An aromatic ring on a loop marks this site: a phenylalanine of the target, a CSD domain-containing protein from Streptomyces. The binder is an 85-residue minibinder that meets this loop and the neighboring strands with two helices. All structures and effects on binding described here are computed, and none has been checked by experiment.

Target sequence: MTEQRREGIVDWWDRERGYGFIVPFGDTDQIYVEASALEGTHVLSCEQHVSFLLQFTEGRFQARSVRP

Starting binder sequence: SIEAELARLQYLLEVVEVFYARFQVQVVEEEAELLRRVGNPDDSPEYRAFRAKNRRRARNFRKQIRYLRRAIREHKRRHGLPPDN

In silico complex, binder last:
């Protein structure tokens, strides 16, 4: 399985620094997300439902192709 | 489709609820093990960290469940479907 879209909710978002974390449904681990990974927006809101792809980079899993 | 999306949301809720129940059991077991090896839990940084971590995890499960229940109700309302049976 290569790239399968995951779904989750935004745990929190830092508007000033342009990053935050998503918690996938059924999981408690946070997935890092930067504003540059968002499609169609540059900001997320707490408890917002999103879909995303996982990538492993810089020694951790990050979200990319994040769609609100 | 309206029915497919409802089924998808209901499946997600069921999955999250199962994982939350398993998490609650696992925390009880892990707490029992931790308490056997720390001397005074009231003065243990390890025990405090354990509790803080698992309170956050529980809150995240409850957020997911609350969101999914709301999403199901809103989907039914939006499309004229009967409320929860």
């Amino acid at each position: 399985m290569t790239e399968q879209r995951r779904e989750g909710i935004v745990d929190w978002w830092d508007r000033e620094r342009g990053y935050g974390f998503i918690v996938p449904f059924g999981d408690t681990d946070q997935i890092y997300v930067e504003a540059s990974a968002l499609e169609g927006t540059h900001v997320l809101s707490c408890e917002q439902h999103v879909s995303f792809l996982l990538q492993f980079t810089e020694g951790r899993f990050q979200a990319r192709s994040v769609r609100p | 489709s309206i029915e497919a999306e409802l089924a998808r949301l209901q499946y997600l809720l069921e999955v999250v609820e199962v994982f939350y129940a398993r998490f609650q059991v696992q925390v009880v077991e892990e707490e029992a093990e931790l308490l056997r090896r720390v001397g005074n839990p009231d003065d243990s940084p390890e025990y405090r960290a354990f509790r803080a971590k698992n309170r956050r995890r529980a809150r995240n499960f409850r957020k997911q469940i609350r969101y999914l229940r709301r999403a199901i109700r809103e989907h039914k309302r939006r499309h004229g479907l009967p409320p929860d049976n």

The phenylalanine is target F25, and in the starting model it is surrounded by L12 and V16 from binder helix 1 and Q64, Y67 and L68 from helix 2. The target loop continues through G26, D27 and T28. On the strands, target E7, D11 and E47 form salt bridges with binder R8, K63 and R66, respectively. Every change is made in the binder, and each variant is compared with the template, meaning the best design so far.

Round 1 makes V16L, at a helix 1 valine that rests against target F25. The variant ranks worse than the template. It yields no reliable model of the complex, so its contacts are unknown, though the longer leucine may crowd the ring.

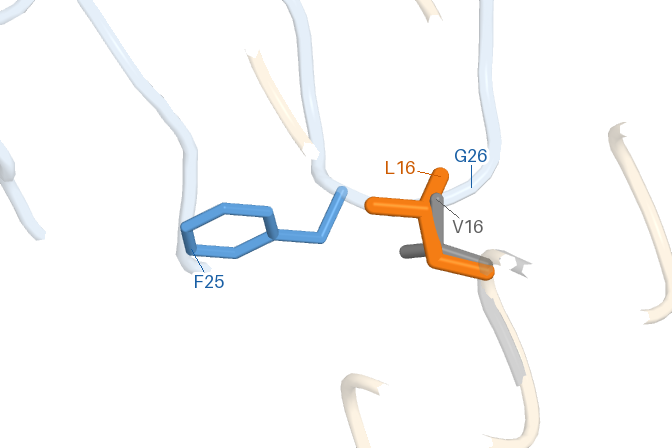
V16L laid onto the template's pose near target F25 and G26, with the old side chain gray, the new one orange and target residues blue. The close-ups each come from a single predicted structure, whose polar contacts are dashed; the discussion ignores those that don't recur across predictions.

Round 2 reverses a charge on helix 2 with R57E, where the arginine lies against target T28. The calculation disfavors the change and cannot place the binder with confidence. Glutamate may be too short to reproduce the contact, or its charge may suit this acidic surface poorly.

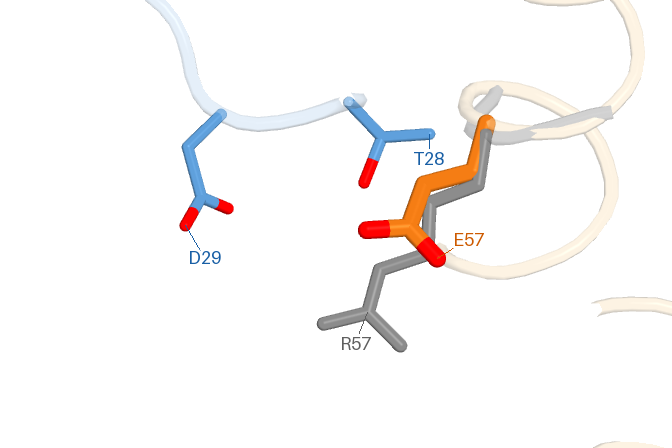
R57E overlaid on the template's pose, with target T28 and D29.

In round 3, R57Y replaces the same arginine beside target T28 with a neutral aromatic residue. It scores below the template, again without a dependable pose. Since tyrosine is uncharged, repulsion cannot account for both results, and the arginine's flexible reach or positive charge probably matters in itself.

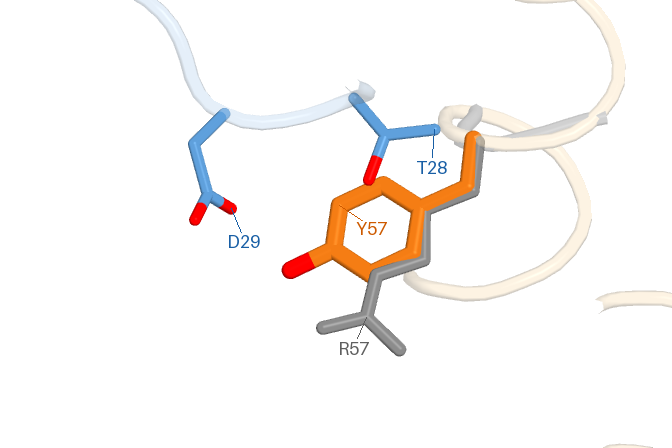
R57Y overlaid on the template's pose, beside target T28 and D29.

Round 4 returns to the valine touching target F25, with V16Q. This change is predicted to destabilize the complex. How the variant would sit is uncertain, but a longer, polar side chain is plausibly a poorer partner for the ring than a compact hydrocarbon.

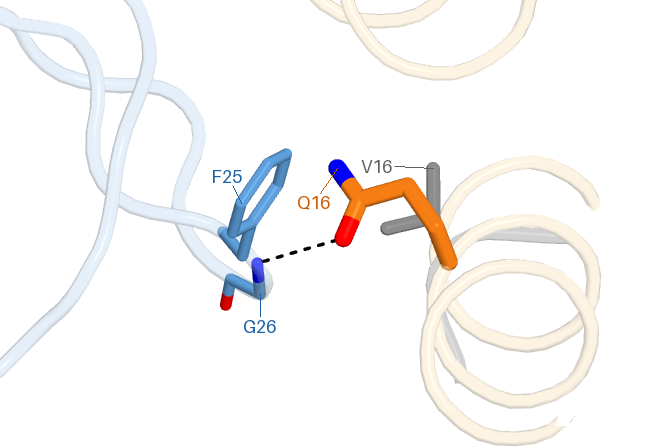
V16Q shown with target F25 and G26.

Round 5 tests F19Q, at a helix 1 phenylalanine that contacts target G26. The variant ranks about level with the template, which is retained. Glutamine also reaches G26, suggesting that this contact does not require an aromatic ring.

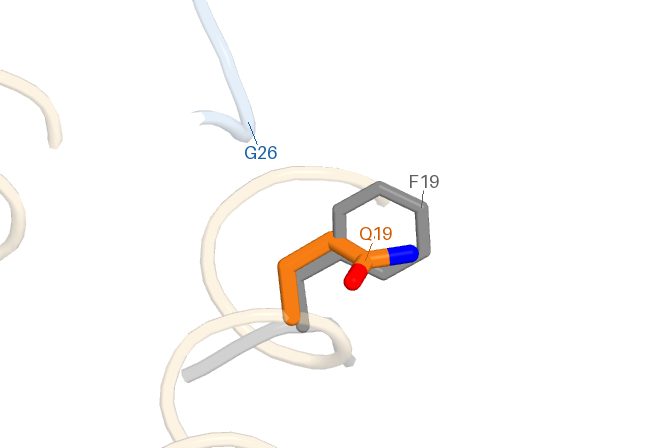
F19Q next to target G26.

Round 6 brings Q64I to helix 2. The glutamine packs against target I9 and F25 and hydrogen bonds to the backbone of G26 and D27. The variant ranks worse, and its placement is unresolved. An isoleucine side chain cannot form hydrogen bonds, so losing the links to the loop backbone is the likely cost.

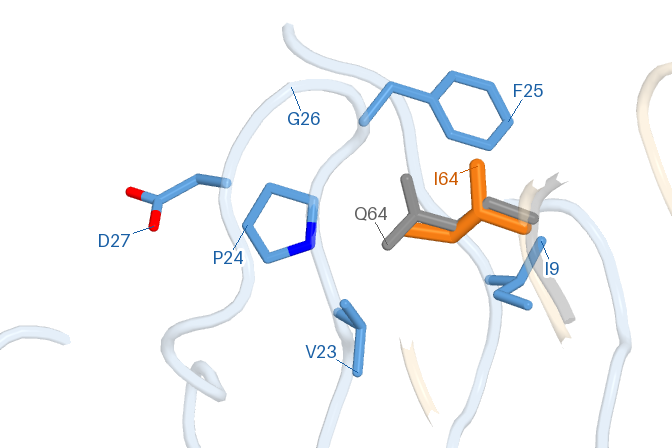
Q64I among target I9, V23, P24, F25, G26 and D27.

In round 7, N60D puts a negative charge on a helix 2 position that touches target V23. The calculation has no real preference, and the template keeps its asparagine. The aspartate contacts target T28 and sits near the like charge of target D11, while binder Q64 loses touch with target I9. These shifts look unfavorable on balance and do not explain the even result.

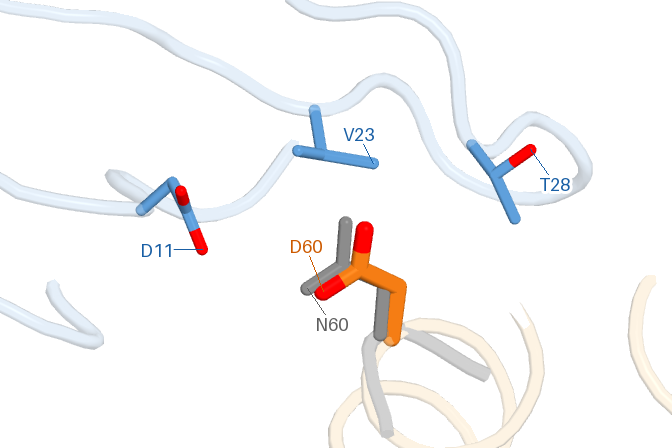
N60D with target D11, V23 and T28.

Round 8 cuts the phenylalanine over target G26 down to a methyl group with F19A. The variant scores above the template and takes its place, so A19 is carried forward. Alanine still contacts G26. Given that glutamine makes no difference here, the gain probably comes from small size, which may let the helix settle more easily against the glycine backbone.

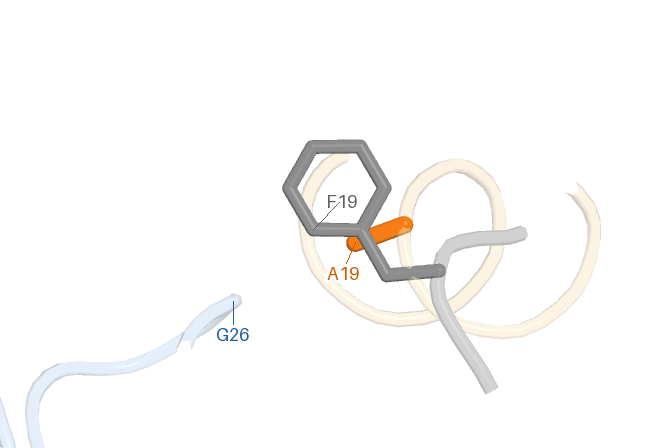
F19A next to target G26.

Round 9 enlarges a helix 2 ring with F61W, where the phenylalanine lies across target G26 and T28. The result ranks far worse than the template. No trustworthy pose emerges, but a reasonable inference is that the bulkier indole cannot fit so close to the loop.

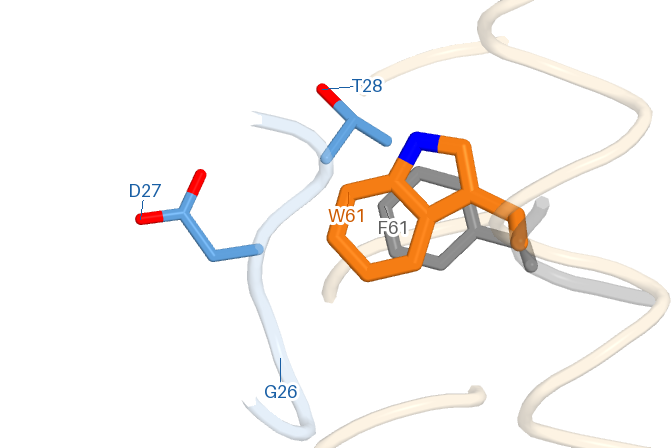
F61W beside target G26, D27 and T28.

Round 10 makes Y67W, at a tyrosine that touches target I9, F25 and H49 and hydrogen bonds to that histidine. The change is disfavored by the calculation. Tryptophan keeps the same neighbors but lacks the hydrogen bond, and binder A19 and F61 both lose contact with target G26. The larger ring may therefore shift the binder along the loop as well as giving up a polar interaction.

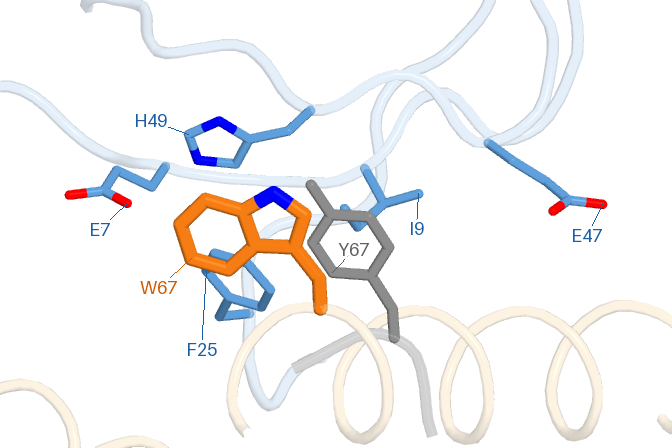
Y67W amid target E7, I9, F25, E47 and H49.

In round 11, L68V shortens a helix 2 leucine that leans on target F25. This variant scores below the template. Valine still touches F25, so the contacts alone give no explanation. Looser packing or valine's lower preference for helices could be responsible.

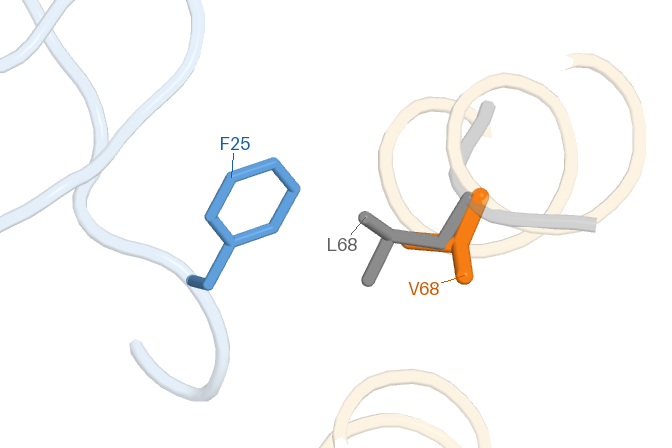
L68V with target F25.

Round 12 tries L12M, at the helix 1 leucine bordering target F25. Methionine is predicted to destabilize the complex, although it maintains the contact with the ring. With the same partner before and after, the cause is unclear, but a flexible, unbranched chain may fill the space less snugly.

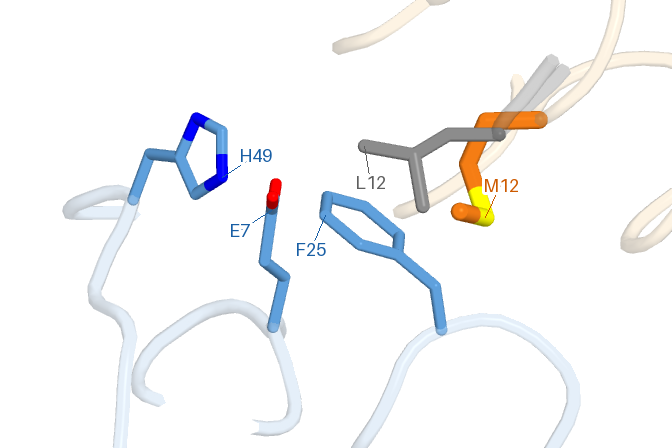
L12M near target E7, F25 and H49.

Round 13 applies Y67H to the tyrosine that sits against target I9, F25 and H49 and shares a hydrogen bond with H49. The variant ranks better and becomes the template, now F19A+Y67H. Histidine preserves both the packing and the hydrogen bond. Taken with the tryptophan result, this suggests that the position suits a compact ring that can still make a polar link to H49.

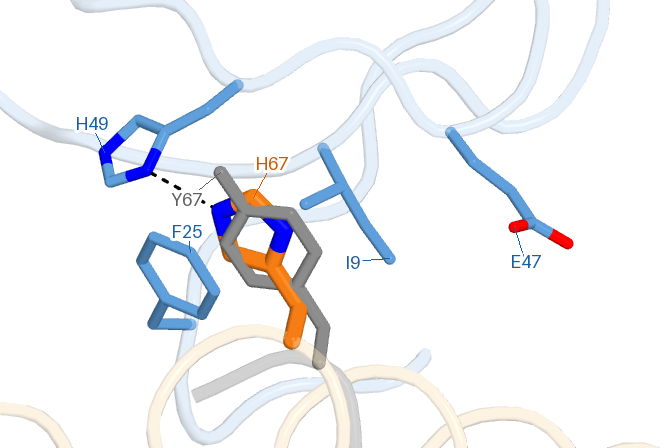
Y67H amid target I9, F25, E47 and H49.

Round 14 introduces a positive charge with L12R, in place of the leucine against target F25. It scores far below the template. The arginine touches target F25 and E7 and even forms a salt bridge with E7, so the contacts look better than the outcome. The ion pair probably fails to repay the cost of putting a charge in the hydrophobic cluster, and, like methionine, arginine lacks leucine's shape.

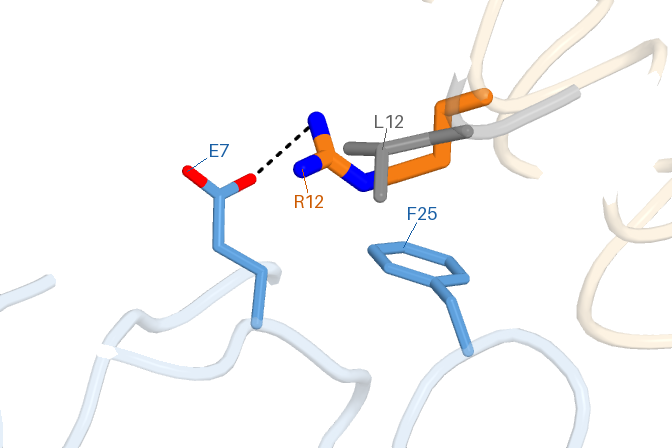
L12R with target E7 and F25.

Round 15 repeats V16L on the current template, where the valine still meets target F25. The calculation strongly disfavors it and finds no convincing arrangement of the two chains. Leucine has now fared poorly in two backgrounds, which supports the idea that space at this position is limited.

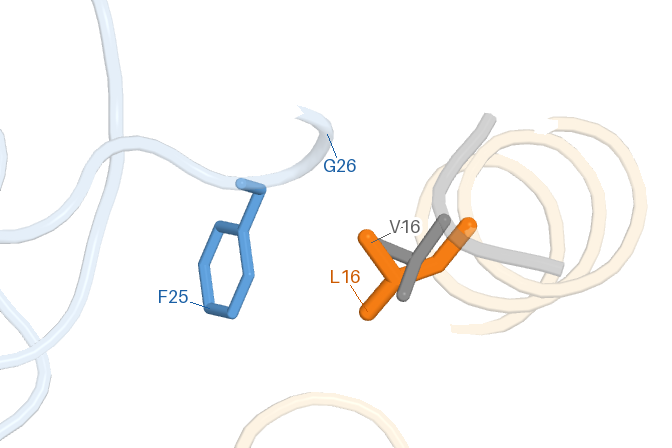
V16L beside target F25 and G26.

Round 16 combines L9K+Q64G. Binder L9 only grazes target H49, whereas Q64 lies on target F25 and hydrogen bonds to the G26 and D27 backbone. The pair is predicted to destabilize the complex severely, and the binding geometry is left in doubt. Glycine removes the hydrogen-bonding side chain and tends to weaken helices, making it a plausible cause, but its effect cannot be separated from that of the lysine.

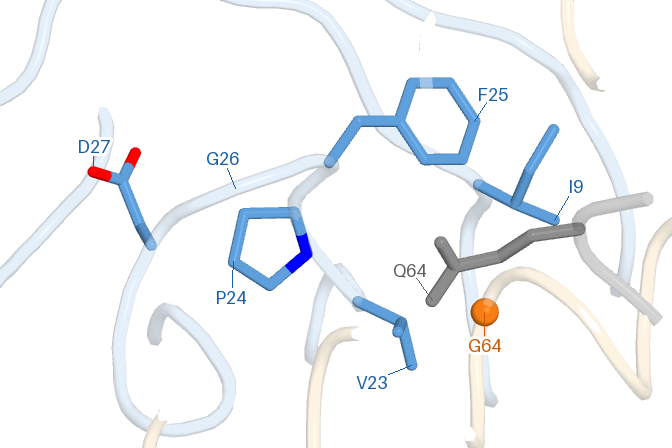
The Q64G change among target I9, V23, P24, F25, G26 and D27.

In round 17, L68M exchanges the helix 2 leucine on target F25 for an unbranched chain of similar size. The variant ranks worse, even though methionine remains in contact with F25. Valine also keeps that contact and loses ground, so leucine's particular shape seems to count for more than hydrophobicity alone.

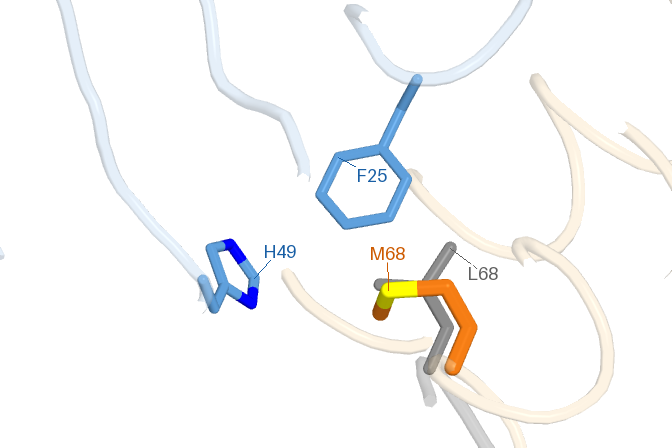
L68M near target F25 and H49.

Round 18 makes N60L+K63R on helix 2. In the template, the asparagine touches target V23 and the lysine now rests on target I9. The pair is favored by the calculation, and both changes enter the template. Leucine packs against target T28, while arginine forms a salt bridge with target D11 and contacts E47. Added nonpolar packing, better charge pairing or both may be at work, since neither change is tested alone.

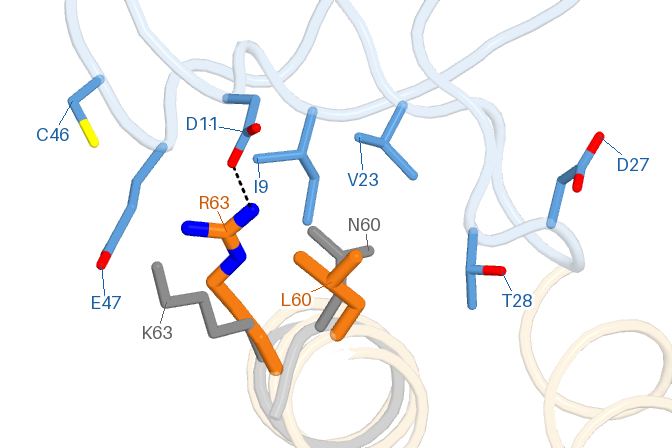
N60L+K63R with target I9, D11, V23, D27, T28, C46 and E47.

The best design overall is F19A+N60L+K63R+Y67H, which ranks far better than the start and has a confidently predicted interface.

Final binder sequence: SIEAELARLQYLLEVVEVAYARFQVQVVEEEAELLRRVGNPDDSPEYRAFRAKNRRRARLFRRQIRHLRRAIREHKRRHGLPPDN

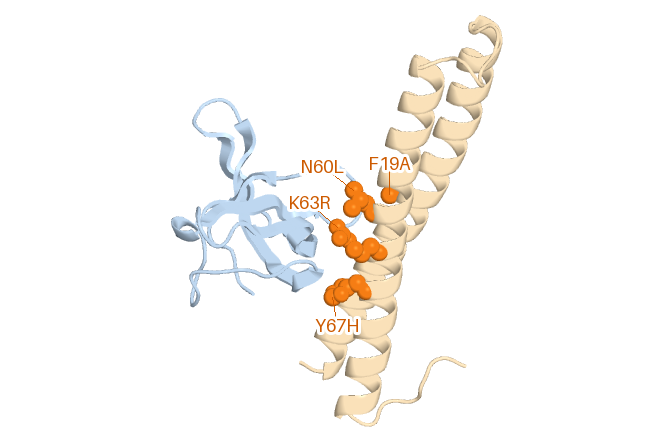
The whole final complex, with the target pale blue, the binder pale orange and side chains that differ from the start as orange spheres.

The predictions favor a binder that encloses target F25 in closely fitted aliphatic side chains, with leucine at binder positions 12 and 68 and valine at 16. Along the rest of the loop, they favor a glutamine at 64 to hydrogen bond with the backbone of target G26 and D27, a small residue at 19 facing G26, phenylalanine at 61 across G26 and T28, and arginine at 57 beside T28. At binder position 67, the preferred residue is histidine, a compact ring that touches target I9 and F25 and hydrogen bonds to H49.

Around this center, the best model pairs the target's acidic residues with arginines: binder R8 with target E7, and binder R56 and R63 with target D11. Binder R63 and L60 are supported only as a pair. The calculations argue against tryptophan at 61 or 67, longer side chains at 16, methionine or arginine at 12, valine or methionine at 68, and giving up the arginine at 57 or the amide at 64. Next to target F25, a well-fitted nonpolar side chain is predicted to be worth more than an extra salt bridge.